Side-chain changes in a nanobody designed against an actinomycete acetyltransferase

A loop arginine, bordering a nonpolar stretch of beta strand, marks this site on an acetyltransferase from Actinomycetes. The sequence shown may be one domain of the enzyme. The binder is a 119-residue nanobody, numbered sequentially rather than by an antibody scheme. All structures and binding effects here are computed, not measured, and may be mistaken.

Target: MYGHAEPAHADPADFAAPRGLFLLAFAQQRPIGCGGVRTYEPGVAEVRKMFVRPGYRGRGIGRRLLNELEASARAGGALEVRLETGTRNVEALQLYRTAGYRSIPSYVPGRGEVNVAFAKALH

Starting nanobody: EVQLVESGGGVVQPGGSLRLSCAASGSILNAEVMAWYRQAPGKQRELVALINIAGGTYSADSVKGRFTISRVNAKDTVYLQMNSLRPEDTALYYCYMLVDRGDSFEDYWGQGTLVTVSS

Initially, the binder's CDR3 loop covers the target strand from Pro31 to Cys34, along with Phe51 and that arginine, Arg53. CDR2 lies against target Pro12, Phe15, Ala16, Phe22, Leu24 and Phe26. In CDR1, Glu32 pairs with target Lys49, while framework residues Tyr37 and Leu47 hydrogen-bond to target Gln29. Every change is in the binder, and each design is built on and compared with the baseline, the best design so far.

1. Leu98Ser replaces a CDR3 leucine that rests against target Pro31. Predicted binding is greatly reduced, and the starting nanobody remains the baseline. The complex cannot be modelled reliably. Serine is short and polar, so it probably leaves the nonpolar proline ring poorly covered.

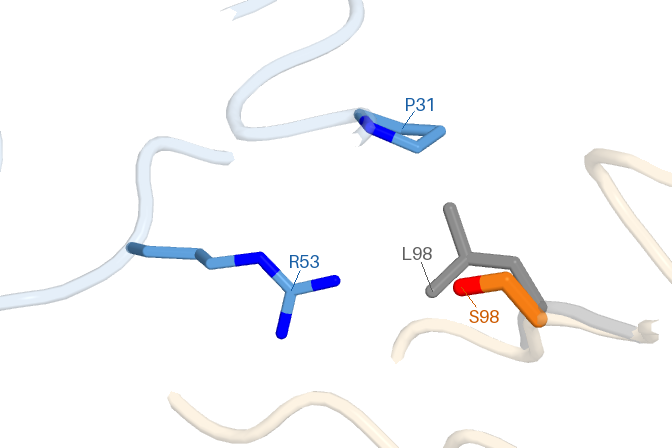
Leu98Ser is overlaid on the baseline pose near target Pro31 and Arg53, with the old side chain gray, the new one orange and target residues blue. Throughout, dashed lines are the polar contacts of just the one model drawn; some don't hold up in repeat predictions, and the text doesn't count them.

2. Ile53Arg + Ser104Arg + Asp107Ser alters three contacts. Ile53 in CDR2 touches target Pro12 and Phe22, while in CDR3 Ser104 grazes target Phe51 and Asp107 forms a salt bridge with target Arg53. This design is expected to be a much weaker binder and is dropped. Its placement is uncertain. Adding positive charge and removing an acid may suit a site bearing lysine and arginine poorly, but the effects cannot be separated here.

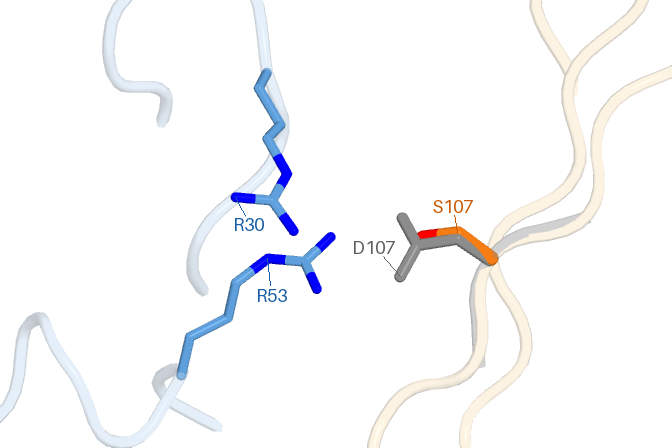
Asp107Ser is overlaid on the baseline pose beside target Arg30 and Arg53.

3. Asp107Tyr changes only the acid paired with target Arg53. Predicted binding falls sharply, so the baseline stands. No dependable binding geometry emerges. A neutral, bulky tyrosine cannot form the salt bridge, which suggests that this charge pair helps hold the starting nanobody in place.

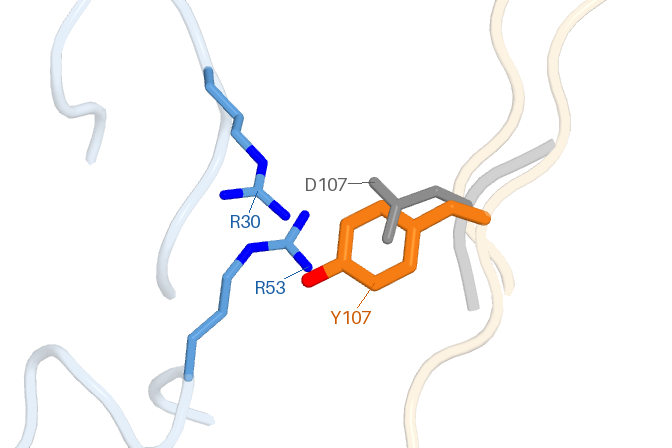
Asp107Tyr is overlaid on the baseline pose near target Arg30 and Arg53.

4. Ile53Arg, now alone, replaces the isoleucine lying against target Pro12 and Phe22. Predicted binding is essentially unchanged, and the change is not kept. The new arginine touches target Pro12, leaves Phe22 and brings its positive charge close to that of Lys49. The binder shifts, so its Tyr37 lies against target Gln29 and its Asp100 leaves target Phe51. These gains and losses may cancel. The loss in design 2 therefore probably involves the CDR3 changes.

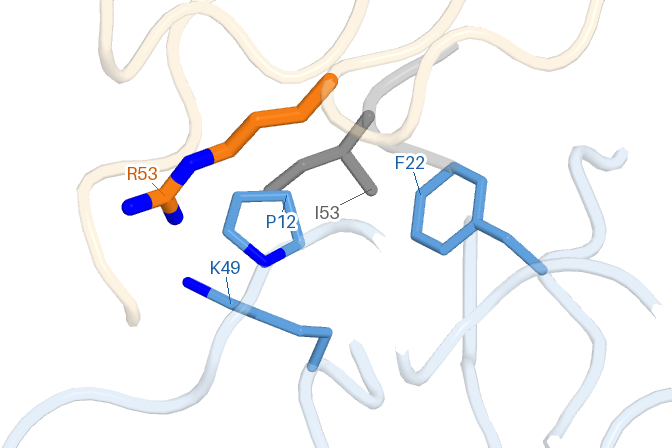
Ile53Arg is shown with target Pro12, Phe22 and Lys49.

5. Leu29Tyr + Ser104Asp + Asp107His replaces a CDR1 leucine that skims target Pro12, the serine at the edge of target Phe51, and the partner of target Arg53. A far weaker binder is expected, and none of the changes is retained. The contacts cannot be resolved. Histidine carries no negative charge, so loss of the salt bridge is again plausible, although the other changes may contribute.

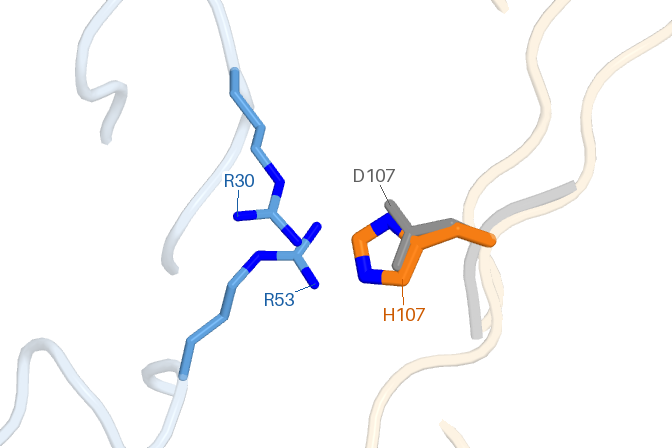
Asp107His is overlaid on the baseline pose next to target Arg30 and Arg53.

6. Ile53Val + Ala54Tyr + Asp107Ser shortens the side chain touching target Pro12 and Phe22, enlarges the CDR2 alanine against target Phe15 and Ala16, and removes the acid facing target Arg53. Predicted binding is strongly reduced, leaving the baseline as it is. The model gives no trustworthy arrangement. The missing acid could account for this, but tyrosine may also crowd the space that alanine occupies.

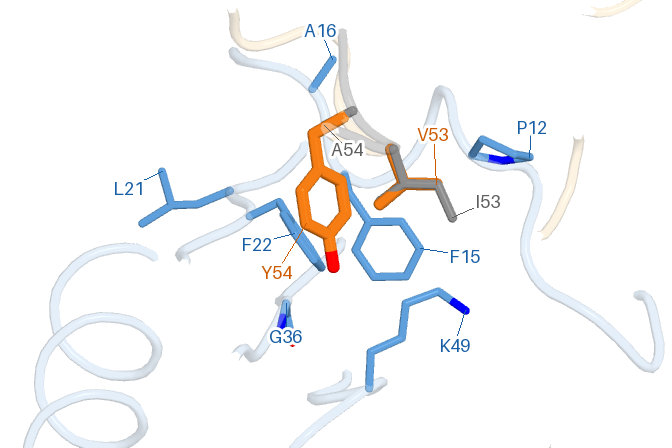
Ala54Tyr and Ile53Val are overlaid on the baseline pose near target Pro12, Phe15, Ala16 and Phe22.

7. Tyr96Trp enlarges an aromatic residue at the base of CDR3 that contacts target Pro31. The design is expected to be a weaker binder and is set aside. Tryptophan still meets Pro31, but the nanobody moves. Its Asp100 gains a salt bridge to target Lys49, which its Phe105 now also touches. In CDR2, however, Leu50 loses target Leu24 and Phe26, and Asn52 loses target Phe22. The larger ring appears to displace the binder, costing more in nonpolar contact than the new charge pair returns.

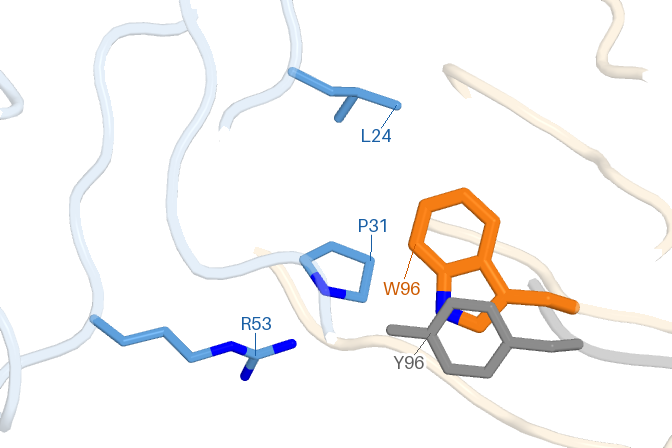
Tyr96Trp is shown with target Leu24, Pro31 and Arg53.

8. Ile53Thr + Ala54Tyr + Phe105Gly changes the CDR2 pair that covers target Pro12, Phe15, Ala16 and Phe22, together with a CDR3 phenylalanine spanning target Ile32, Gly33, Cys34, Phe51 and Arg53. Predicted binding drops steeply, and the design is discarded. Where the binder sits is unclear. Glycine removes the side chain with the broadest contacts, a likely cost, though the CDR2 changes could share responsibility.

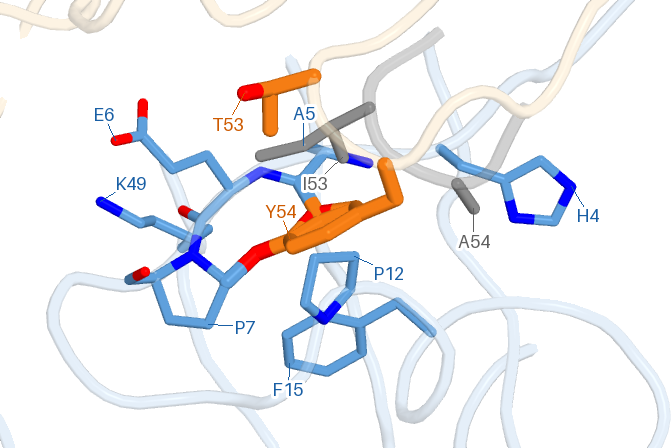
Ala54Tyr and Ile53Thr are shown with target His4 through Pro7, Pro12, Phe15 and Lys49.

9. Leu98Asp + Asp103Ile + Ser104Gly replaces the leucine on target Pro31 and two CDR3 residues that only brush target Phe51. The result is expected to be a much weaker binder, so the baseline holds. No reliable interface is obtained. A small charged group against proline could be unfavorable, consistent with design 1, but the other changes might also reshape the loop.

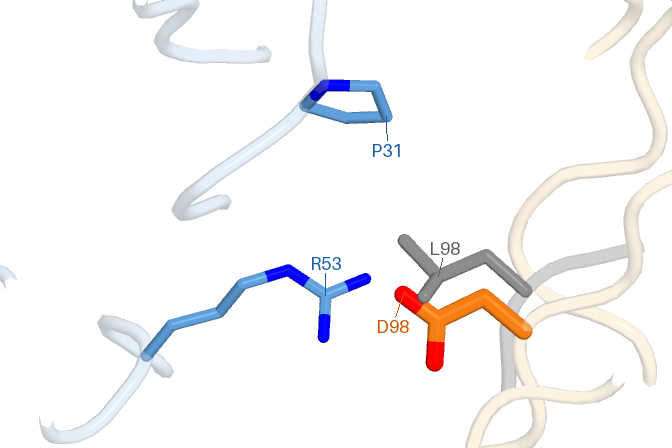
Leu98Asp is shown beside target Pro31 and Arg53.

10. Asp100Glu lengthens a CDR3 acid that touches target Phe51. Predicted binding stays about level, and aspartate is retained. Glutamate makes the same contact and gains no new partner, so the extra carbon seems to add little.

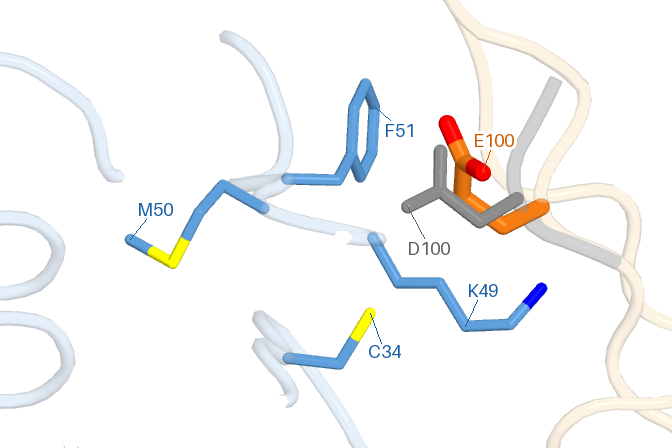
Asp100Glu is shown with target Cys34, Lys49, Met50 and Phe51.

11. Leu98Arg puts a long, positive side chain in place of the leucine against target Pro31. Predicted binding is heavily reduced, and the change is rejected. The binder cannot be positioned with confidence. Arginine may be repelled by nearby target Arg53, and with the serine and aspartate designs it suggests that position 98 needs a largely nonpolar side chain.

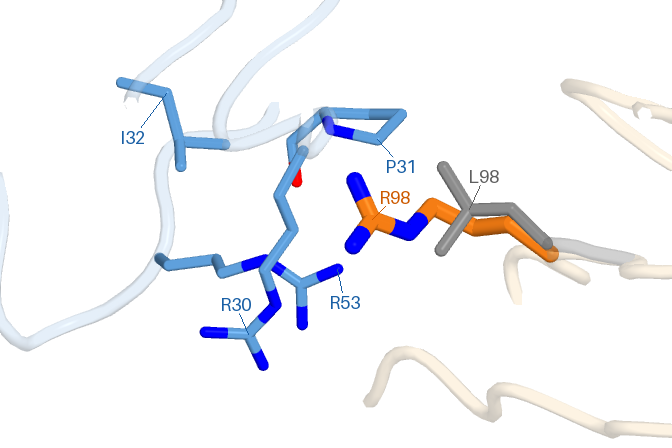
Leu98Arg is overlaid on the baseline pose among target Arg30, Pro31, Ile32 and Arg53.

12. Asp100Ser + Ser104Pro + Phe105Leu changes three CDR3 residues that meet target Phe51, the serine only faintly. Phe105 also covers target Ile32 through Cys34 and Arg53. A weaker binder is expected, and the starting nanobody stays the baseline. Ser100 has no stable contact, and Pro104 remains marginal. Leu105 keeps target Phe51 and Arg53 and adds a backbone hydrogen bond to the latter, but misses the strand. That lost coverage is a likely cause, though no change is tested alone.

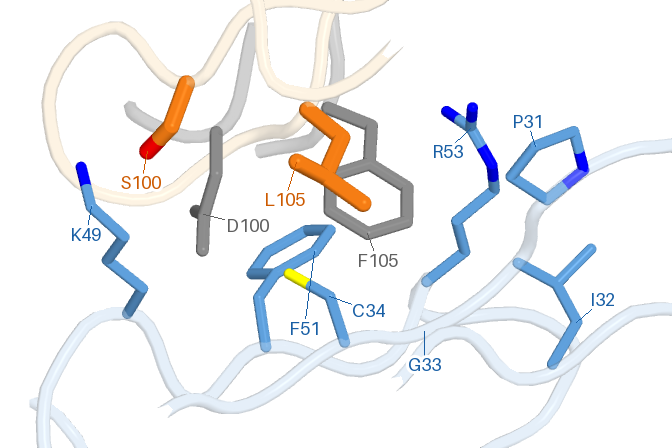
Phe105Leu and Asp100Ser are shown with target Pro31 through Cys34, Phe51 and Arg53.

13. Ile53Trp places a large aromatic side chain where isoleucine meets target Pro12 and Phe22. Predicted binding is improved, and this design becomes the baseline. Tryptophan keeps both contacts and extends to target Phe15 and Lys49. Binder Ala54 gains contact with target Phe22, while binder Glu32 loses it. The broad ring probably fills this mostly nonpolar patch better than isoleucine, without the like-charge penalty of arginine.

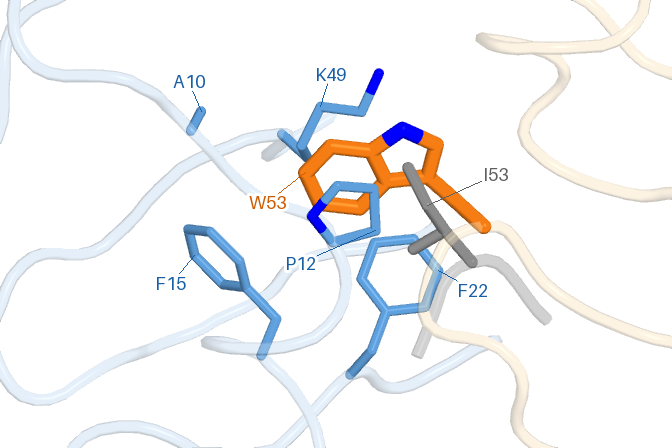
Ile53Trp is shown with target Ala10, Pro12, Phe15, Phe22 and Lys49.

14. Leu98Trp, on the Trp53 baseline, replaces the leucine contacting target Pro31. The design is expected to be a stronger binder and is carried forward. Tryptophan spans target Pro31 through Cys34 and reaches Phe51 and Arg53, taking over Ile32, Gly33 and Arg53 from binder Phe105. Because target Gly33 has no side chain, a flat ring can lie close to the strand. This suggests that position 98 rewards nonpolar area, which serine, aspartate and arginine supply poorly.

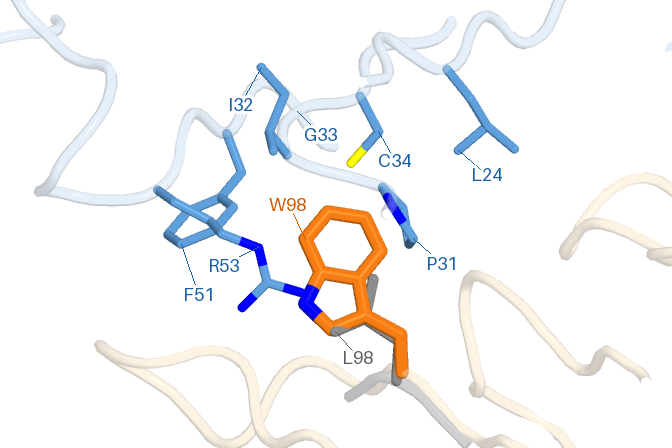
Leu98Trp is shown with target Leu24, Pro31 through Cys34, Phe51 and Arg53.

15. Trp53Tyr + Asp100Thr + Asp103Asn exchanges the ring against target Pro12, Phe15, Phe22 and Lys49, and neutralizes two CDR3 acids that lack stable target contacts in this baseline. Predicted binding is improved, and all three changes are kept. Tyr53 preserves the ring contacts and hydrogen-bonds to the backbone of target Ala10. Thr100 touches target Phe51, and Asn103 hydrogen-bonds to target Arg57 through both backbone and side chain.

Elsewhere, binder Tyr37, Asn52 and Phe105 gain contact with target Arg30, Leu24 and Arg53, respectively, while binder Ala54 leaves target Phe22. Target Arg53 loses a hydrogen bond from binder Tyr96 and its salt bridge with Asp107. The new contacts plausibly outweigh these losses, but no single change can be credited.

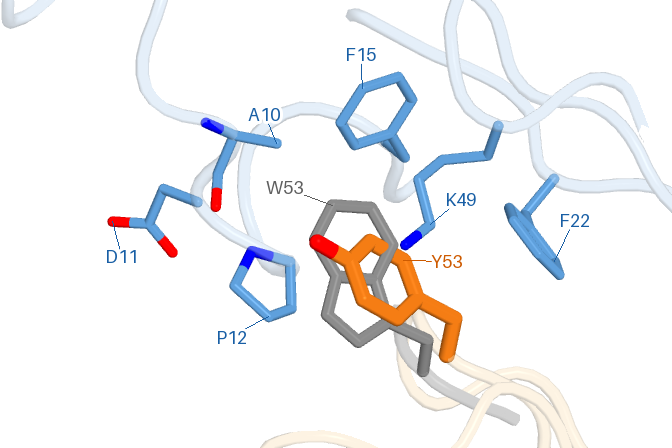
Trp53Tyr is shown with target Ala10, Asp11, Pro12, Phe15, Phe22 and Lys49.

Design 15 is the best overall, carrying Ile53Tyr + Leu98Trp + Asp100Thr + Asp103Asn relative to the start. Its interface is confidently modelled, and it is expected to be a far stronger binder than the starting nanobody.

Final nanobody: EVQLVESGGGVVQPGGSLRLSCAASGSILNAEVMAWYRQAPGKQRELVALINYAGGTYSADSVKGRFTISRVNAKDTVYLQMNSLRPEDTALYYCYMWVTRGNSFEDYWGQGTLVTVSS

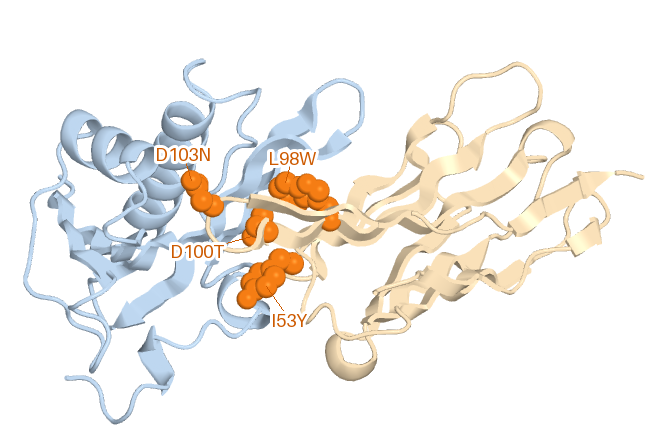
The final complex shows the target in pale blue, the binder in pale orange and side chains that differ from the start as orange spheres.

The predictions favor aromatic cover of two target patches. The patch formed by Pro12, Phe15, Phe22 and Lys49 suits tryptophan or tyrosine at binder position 53, with tyrosine adding a backbone hydrogen bond. The Pro31 to Cys34 strand, with Phe51 and Arg53, suits tryptophan at binder position 98, supported by Phe105. At the margin, neutral Thr100 and Asn103 are compatible with target Phe51 and Arg57, although their individual value is unknown. The final binder also keeps Leu50 against target Leu24 and Phe26, Glu32 paired with target Lys49, and its framework hydrogen bonds to target Gln29.

The predictions disfavor small polar or charged residues at binder position 98 and enlargement of Tyr96. Shrinking Phe105 or enlarging Ala54 also looks risky, though both occur only in combinations. Asp107 is best retained: every design replacing it has much weaker predicted binding, even though its salt bridge is absent from the final model.